The target was sterol 3-beta-glucosyltransferase (PH domain) from Leptosphaeria maculans.

Target sequence (its residues carry no prefix): DVSKTGYLSKRGRSKHNRYWFILRGDVLAYYTNPAELYFPRNRINLQYAISAEVLEPKRKGDEETSFVVTTDERTYQFKADSVASAREWVKSIQKVIF

Starting antibody Fv (heavy chain H: and light chain L:, each numbered sequentially): VH: QVQLVQSGAEVKKPGASVKVSCKASGYNITYHMLSWVRQAPGQGLEWMGWIHPFLEETSYNQKLQGRVTMTTDTSTSTAYMELRSLRSDDTAVYYCARGGEKRSFSLAYWGQGTLVTVSS VL: DIVMTQSPDSLAVSLGERATINCKSSQSLQRGDRKIDFFTWYQQKPGQPPKLLIYWASTRASGVPDRFSGSGSGTDFTLTISSLQAEDVAVYYCQSFYDMRLTFGQGTKLEIK

Modelled complex:
């Protein structure tokens, strides 16, 4: 069952890349194009996730649109298009984790 | 140097409400879950609920549902817990508490406590 | 709702001896294949707020002496004080995080024999 979809920018090695994300059960899958959902670019298994949290902006006045998901192996960083989107993504992922 | 400083002791009659404040310093309250915990004289700890200001989310102890409201004022870095329809068994020390830097849902930083006495 | 049950309710231990406090959760605090238990121990001395001792079942909080250790997983957890000191007289509480709620055990009073 799909619980949330939408665009997020995921931090890669050197930059953020924008993908279409689908949260289904405890899997967060992402795609380069929402019109081509046959094979995801990759998946994040939230079964092993420890936390999801909004990142405090480093500079005063910056928008609070970044959040992280931490697993036992690594931390994934995301940037949403708005504060409201970041809030709803973190809440949705937390419901899966906890 | 996270600090949580609470408002002073209060004496209330049954049926009244109490609103306890918790002023935070050393961190930005917007980005952290804050819990309220109470302890009746000679008794154990009872979790009342938590609030996360950024997420605009609360979770309350079922036993207190409907009587408790937790809010924050981020401009003054202050959290509030309001308990309504007070009864004598609400007499307790009320604490605010914040988690540590690890997201373990453990309460690392505690306010000094606020005694609320409810008596006829 | 989850129930956290501590045993014993109180105990007395001689200085320098080992103290052991148990806590049982009515639901497993370890989910799926995860190795993380959202389980915590606190120490509370008279007139003071509780002090965090152990989180994630076995990780000591900063500044907590090595004589305090936590063990166990799932539903059964243990706090051990390997060599009791006078300043360890306190009430000890366990706490779970489950289904977005925190629950404390009833407390265990530790005294010097």
């Amino acid at each position: 069952d799909v619980s949330k979809t939408g665009y997020l920018s995921k931090r890669g090695r050197s930059k953020h890349n924008r993908y279409w994300f689908i949260l289904r059960g405890d899997v967060l899958a992402y795609y380069t194009n929402p019109a081509e959902l046959y094979f995801p670019r990759n998946r994040i298994n939230l079964q092993y996730a420890i936390s999801a949290e909004v990142l405090e902006p480093k500079r005063k006045g910056d928008e609070e649109t970044s959040f992280v998901v931490t697993t036992d192996e690594r931390t994934y960083q995301f940037k949403a298009d708005s504060v409201a989107s970041a809030r709803e993504w973190v809440k949705s992922i937390q419901k899966v984790i906890f | 140097q996270v600090q949580l400083v609470q408002s002073g002791a209060e004496v209330k009659k049954p049926g009244a409400s109490v609103k306890v404040s918790c002023k935070a310093s050393g961190y930005n309250i917007t980005y952290h879950m804050l819990s309220w915990v109470r302890q009746a004289p000679g008794q154990g700890l009872e979790w009342m609920g938590w609030i996360h200001p950024f997420l605009e989310e609360t979770s309350y102890n079922q036993k207190l549902q409907g009587r408790v409201t937790m809010t924050t004022d981020t401009s003054t870095s202050t959290a509030y817990m309001e308990l309504r329809s007070l009864r004598s068994d609400d007499t307790a020390v009320y604490y605010c508490a914040r988690g540590g830097e690890k997201r373990s849902f453990s309460l690392a930083y505690w306010g000094q406590g606020t005694l609320v006495t409810v008596s006829s | 709702d989850i129930v956290m049950t501590q045993s014993p309710d109180s105990l007395a231990v001689s200085l320098g001896e080992r103290a052991t406090i148990n806590c049982k959760s009515s639901q497993s605090l370890q989910r799926g294949d995860r190795k993380i238990d959202f389980f915590t121990w606190y120490q509370q001395k008279p007139g003071q707020p509780p002090k965090l001792l152990i989180y994630w079942a076995s990780t000591r909080a900063s500044g907590v002496p090595d004589r305090f250790s936590g063990s166990g997983s799932g539903t059964d957890f243990t706090l051990t004080i390997s060599s009791l000191q006078a300043e360890d007289v306190a009430v000890y509480y366990c706490q779970s995080f489950y289904d977005m709620r925190l629950t404390f055990g009833q407390g265990t009073k530790l005294e010097i024999k």

Every structure, gain, loss and tie described here was computed rather than measured.

## Mutant 1: L:M100L

L:M100, in CDR-L3, lay against the target's terminal F98. With leucine there, the mutant underperformed the starting design, the first reference, in silico. No reliable binding pose emerged; branched leucine may fit the ring less readily than flexible methionine.

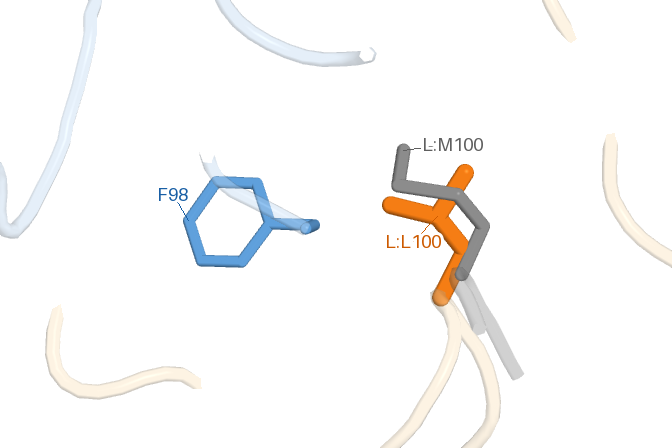
L:M100L beside F98, with the old side chain gray, the new one orange and target residues blue. Throughout, dashed lines are the polar contacts of just the one model drawn; some don't hold up in repeat predictions, and the text doesn't count them.

## Mutant 2: H:E56W/L:R34E

H:E56 (CDR-H2) formed a salt bridge with R87 on the target's helix, while L:R34 (CDR-L1) grazed Q47 and Y48. Predicted affinity fell, and the pose was uncertain. Either the lost acid or the reversed charge could have been responsible.

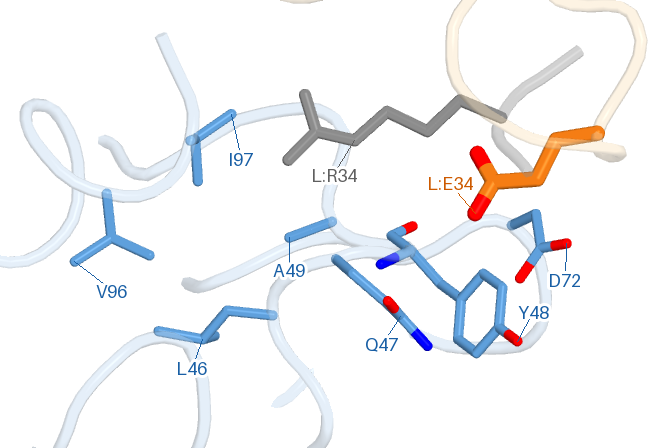
L:R34E with the target's L46–A49, D72, V96 and I97.

## Mutant 3: H:M33H

H:M33, in CDR-H1, had no consistent contact with the target. The histidine mutant was a better predicted binder and became the reference. The pose shifted and H:H33 only brushed Q94, so the benefit may have come from repositioning the antibody.

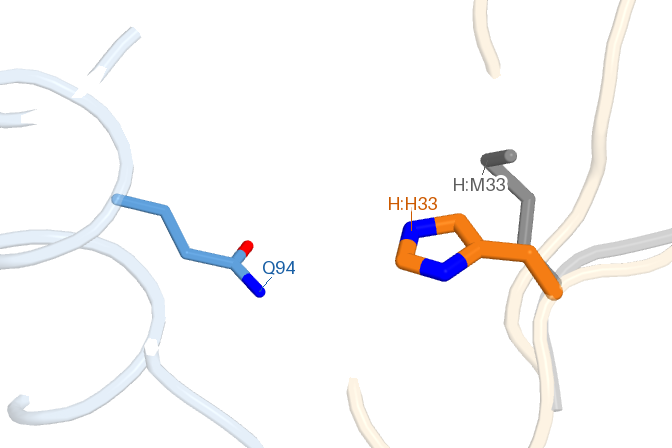
H:M33H near Q94.

## Mutant 4: L:R31Y/L:G32W

In CDR-L1, L:R31 lightly touched I97 and F98, and L:G32 made no stable contact. This pair scored far below the reference and could not be placed reliably. The aromatics may have crowded the loop, or the lost charge or glycine flexibility may have mattered.

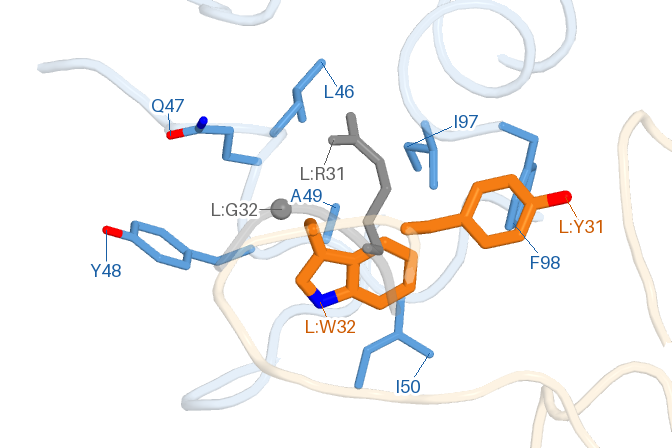
L:R31Y/L:G32W with L46–I50, I97 and F98.

## Mutant 5: H:Y31R

H:Y31 (CDR-H1) packed against V54, E56, P57 and E64, and hydrogen-bonded to E64. Arginine made a much poorer predicted binder, with no dependable pose. Despite the nearby acids, a positive charge apparently could not replace the tyrosine's fit.

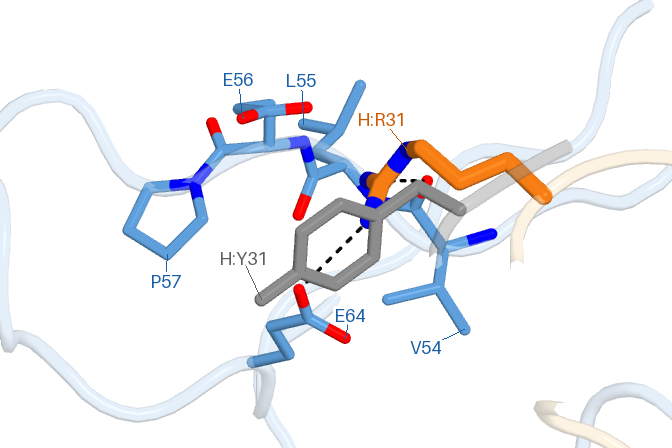
H:Y31R with V54–P57 and E64.

## Mutant 6: L:I36L/L:F97Y

L:I36 (CDR-L1) rested on I50, and L:F97 (CDR-L3) on F98. Although conservative, these changes together underperformed in silico. The pose was unresolved, leaving the effects of altered branching and an added hydroxyl inseparable.

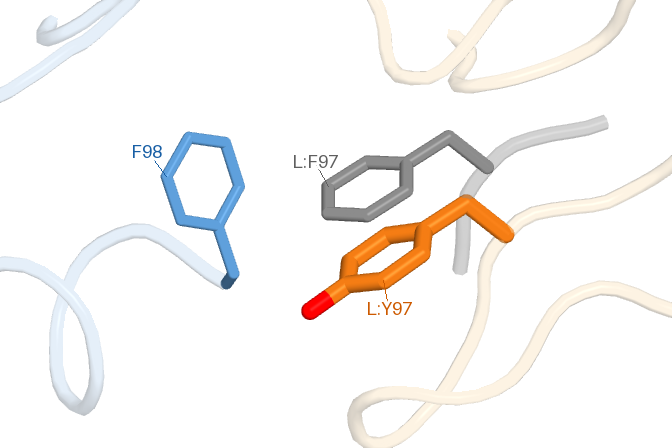
L:F97Y beside F98.

## Mutant 7: H:E56Q/L:F38Y

H:E56 paired with R87, and L:F38 (CDR-L1) packed against F98. Predicted affinity was essentially unchanged, so the reference stayed. H:Q56 still touched R87 without the salt bridge, while L:Y38 kept F98 and hydrogen-bonded to the I50 backbone. The effects may have cancelled, or both may have been small.

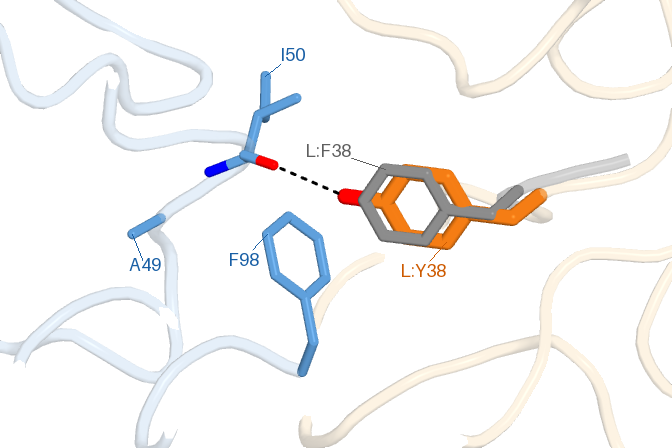
L:F38Y with A49, I50 and F98.

## Mutant 8: H:Y31F

This change removed only the hydroxyl from H:Y31, which lay on V54, E56 and P57 and bonded to E64. Predicted affinity fell sharply, and no trustworthy pose remained. The hydroxyl's bond to E64 was probably important.

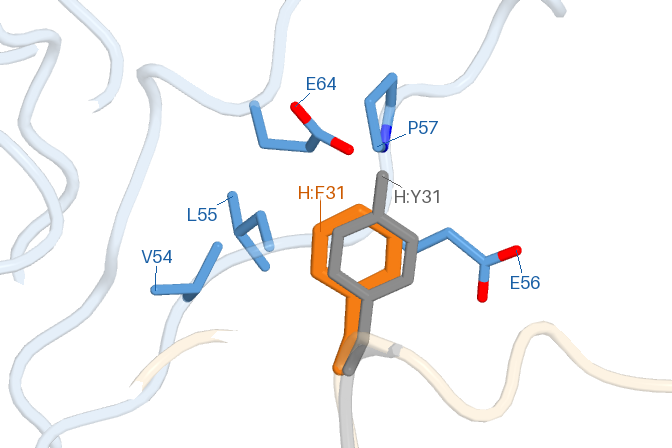
H:Y31F with V54–P57 and E64.

## Mutant 9: H:Y31S/H:F105N

Small polar residues replaced H:Y31, at the patch around E64, and H:F105 (CDR-H3), which touched F98. The mutant scored far below the reference and lacked a reliable pose. Lost aromatic packing was a plausible cause, at either site or both.

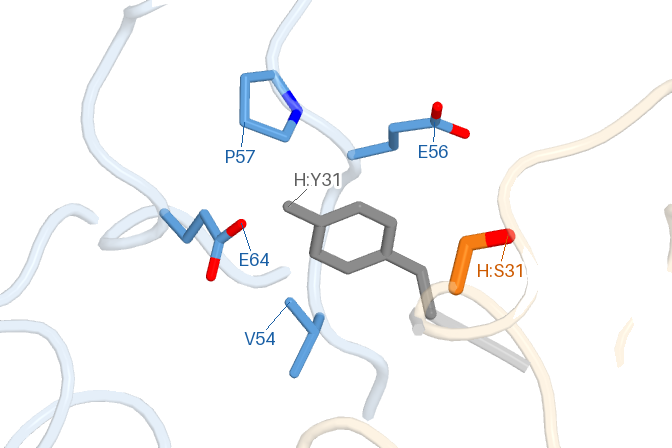
H:Y31S, laid onto the earlier design's pose, with V54, E56, P57 and E64.

## Mutant 10: L:R31H/L:F97G

L:R31 skimmed I97 and F98, while L:F97 packed directly against F98. The result was a much poorer predicted binder whose placement was uncertain. Glycine may have uncovered F98 and loosened CDR-L3, though the histidine could also have contributed.

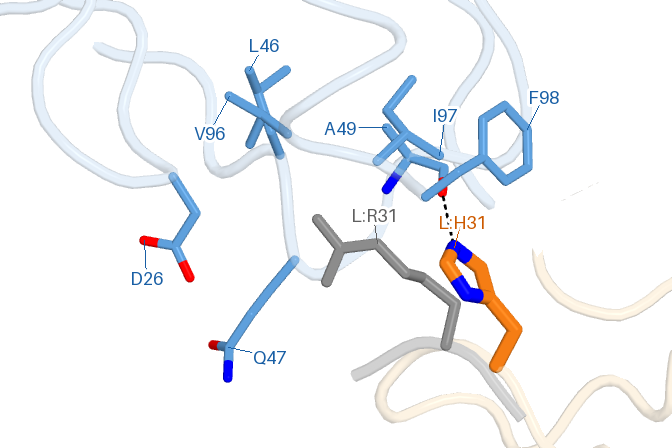
L:R31H with D26, L46, Q47, A49 and V96–F98.

## Mutant 11: L:I36S

L:I36 made a hydrophobic contact with I50. Serine outperformed it in silico and was carried forward. L:S36 had no steady contact, but L:R34 gained a hydrogen bond to the A49 backbone, and H:K102 gained a backbone bond to E53 and packing on T70. H:R103 left S51, and H:F105 left F98. A smaller side chain may have let the loops settle differently.

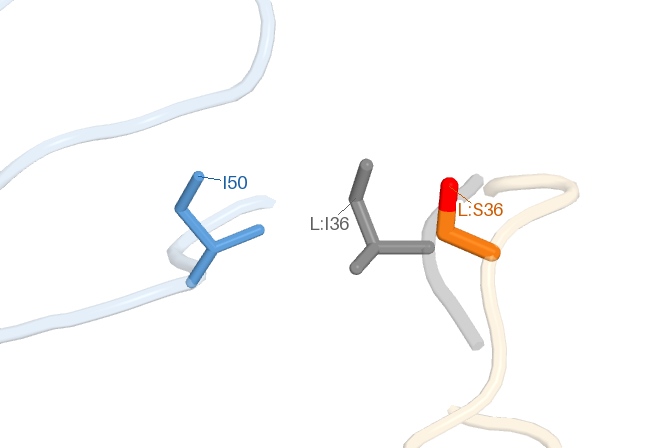
L:I36S near I50.

## Mutant 12: H:S104I

H:S104, in CDR-H3, only just reached E53. Predicted affinity rose with isoleucine, giving a new reference. H:I104 packed against both E53 and F98, and this added nonpolar contact probably outweighed the loss of H:K102's backbone bond to E53.

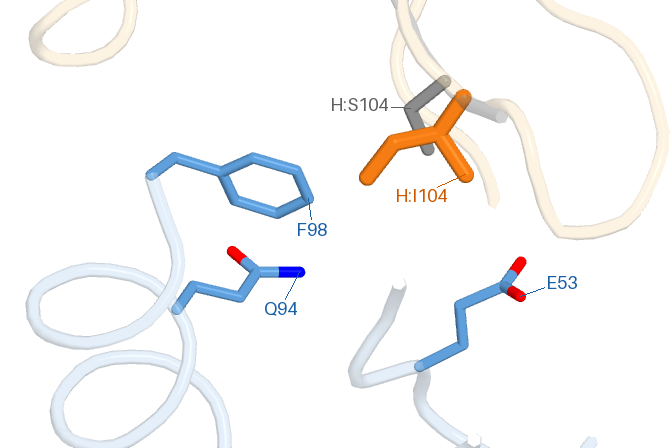
H:S104I with E53, Q94 and F98.

## Mutant 13: H:Y31S

Serine alone now replaced H:Y31, which still covered V54, E56, P57 and E64. The mutant underperformed by a wide margin in silico. H:S31 kept a hydrogen bond to E64, and H:N28 and H:T30 added bonds to the acidic patch, but the ring's packing disappeared. L:R34 also lost I97, and L:F38 lost I50 and I97. Together with the phenylalanine result, this suggested that both ring and hydroxyl were needed.

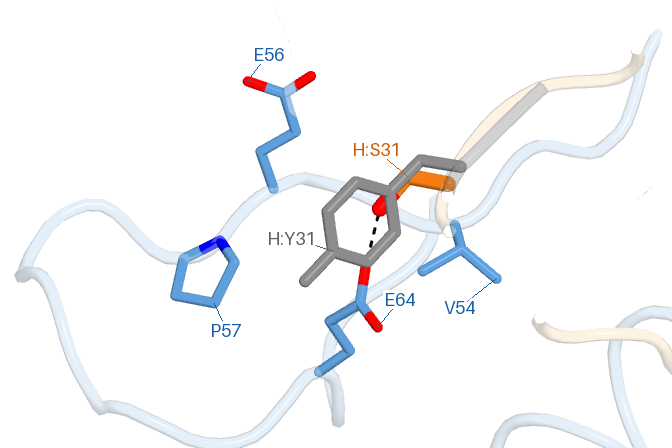
H:Y31S with V54, E56, P57 and E64.

## Mutant 14: H:G100E/H:E101P

Neither CDR-H3 residue had a stable target contact. The double mutant scored above the reference and replaced it. H:E100 remained out of contact and H:P101 barely met E53, but H:K102 regained its backbone bond to E53. Losing glycine and adding proline may have stiffened the loop in a useful shape.

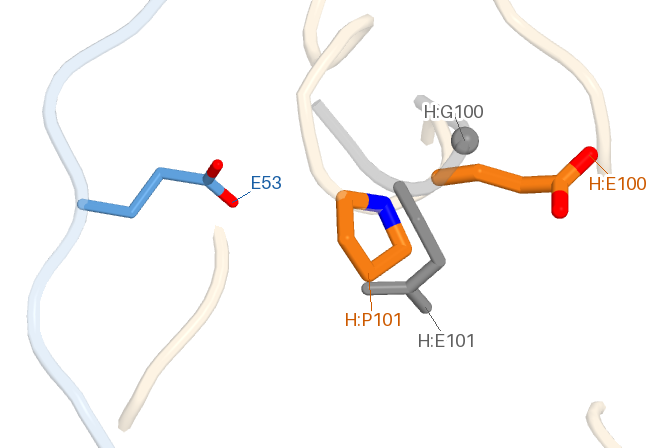
H:G100E/H:E101P near E53.

## Mutant 15: L:R31K/L:S36V

By now L:R31 formed a salt bridge with D26, bonded to the V96 and I97 backbones and packed on I97; L:S36 had no lasting contact. Predicted affinity rose, and both changes were kept. L:K31 bonded to the K95 backbone and lay against F98, while L:V36 packed on Y48 and I50. L:R34 gained a bond to the V96 backbone, and L:D33 reached Q47, although it also approached the like-charged D26. CDR-L1 seemed to fit better overall, but neither change could be credited alone.

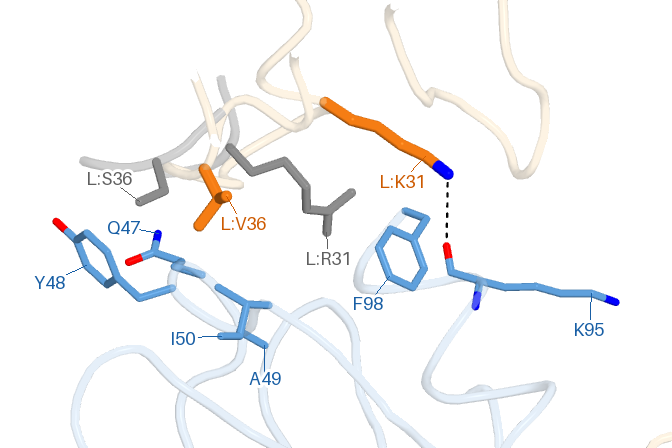
L:R31K/L:S36V with Q47–I50, K95 and F98, the old binder laid onto the new pose.

## Mutant 16: L:F97M

L:F97 still packed against F98. Methionine scored level with the reference and was not adopted. It preserved that contact, suggesting that nonpolar bulk mattered more here than aromaticity.

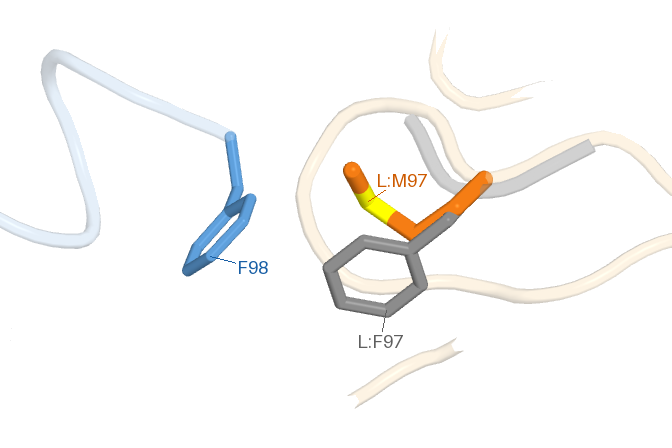
L:F97M beside F98.

## Mutant 17: L:K31L/L:M100L

L:K31 bonded to the K95 backbone and touched F98; L:M100 packed on Q94 and F98. The double leucine mutant was a poorer predicted binder. L:L31, whose side chain cannot hydrogen-bond, fell out of contact, and L:L100 kept only F98. L:D33 moved away from D26, but both it and L:K35 lost Q47. Either change could have contributed, as L:M100L had also underperformed alone.

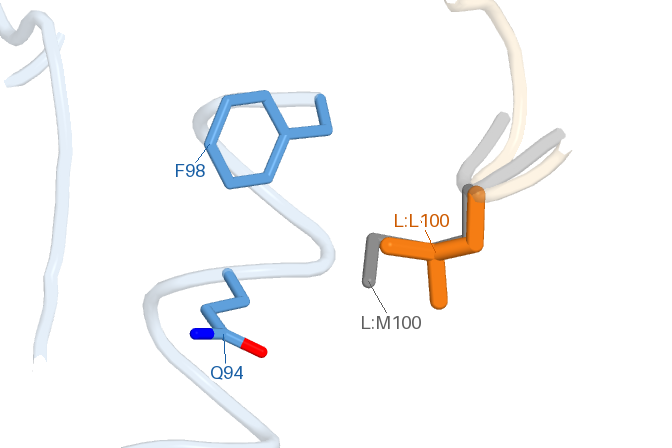
L:M100L with Q94 and F98.

## Mutant 18: H:Y31S/H:F54R

H:Y31 occupied its patch by E64, and H:F54 (CDR-H2) packed on V54, E64, V83 and R87. Predicted affinity dropped steeply. H:R54 formed salt bridges with E56 and E64 and kept the backbone bond to R87, but lost packing on V54, V83 and R87. H:S31 merely grazed E56, H:E56 lost its packing on R87, and H:I104 left E53. The new charge pairs did not rescue the design, though H:Y31S alone had been very costly, so the arginine's own effect was unclear.

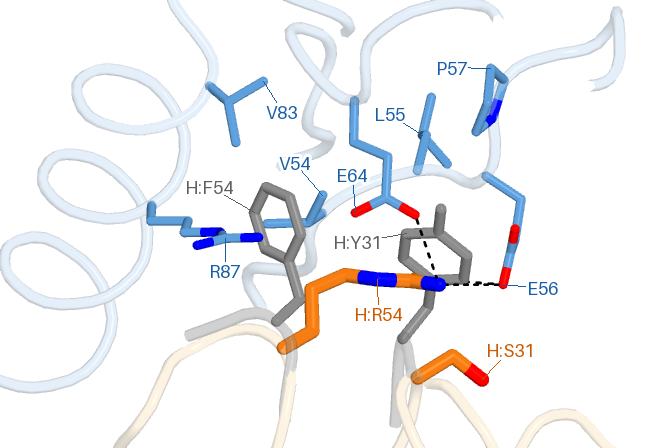
H:Y31S/H:F54R with V54–P57, E64, V83 and R87.

## The final design and the target's preferences

Mutant 15 was the best design, scoring far above the start with a confidently modelled interface. It carried H:M33H/H:G100E/H:E101P/H:S104I and L:R31K/L:I36V.

Final sequence: VH: QVQLVQSGAEVKKPGASVKVSCKASGYNITYHHLSWVRQAPGQGLEWMGWIHPFLEETSYNQKLQGRVTMTTDTSTSTAYMELRSLRSDDTAVYYCARGEPKRIFSLAYWGQGTLVTVSS VL: DIVMTQSPDSLAVSLGERATINCKSSQSLQKGDRKVDFFTWYQQKPGQPPKLLIYWASTRASGVPDRFSGSGSGTDFTLTISSLQAEDVAVYYCQSFYDMRLTFGQGTKLEIK

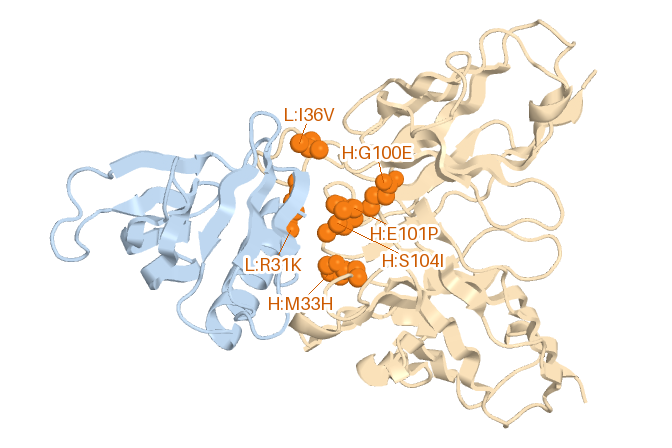
The final complex, with the target pale blue, the binder pale orange and side chains that differ from the start as orange spheres.

The predictions most clearly favored tyrosine at H:31, with its ring against V54, E56 and P57 and its hydroxyl available to E64. Beside it, H:F54 and H:L55 supplied hydrophobic packing along the helix from V83 to K91, though neither was tested alone. H:E56's salt bridge to R87 could be given up when L:F38Y accompanied the change.

Around F98, the predictions favored nonpolar side chains: isoleucine at H:104, phenylalanine or methionine at L:97, and methionine at L:100, with L:F38 also in contact. In CDR-L1, the best model had lysine at L:31 reaching the K95 backbone, arginine at L:34 pairing with D26, and a compact valine at L:36 against Y48 and I50. Histidine at H:33 and the H:E100/H:P101 pair were also favored, probably for positioning rather than direct contact.

The predictions argued against replacing H:Y31, even where new hydrogen bonds or salt bridges appeared, and against leucine at L:100. Mutants that removed the positive charge at L:31 or L:34, or put glycine or tyrosine at L:97, also scored below their references, though always in combination with another change.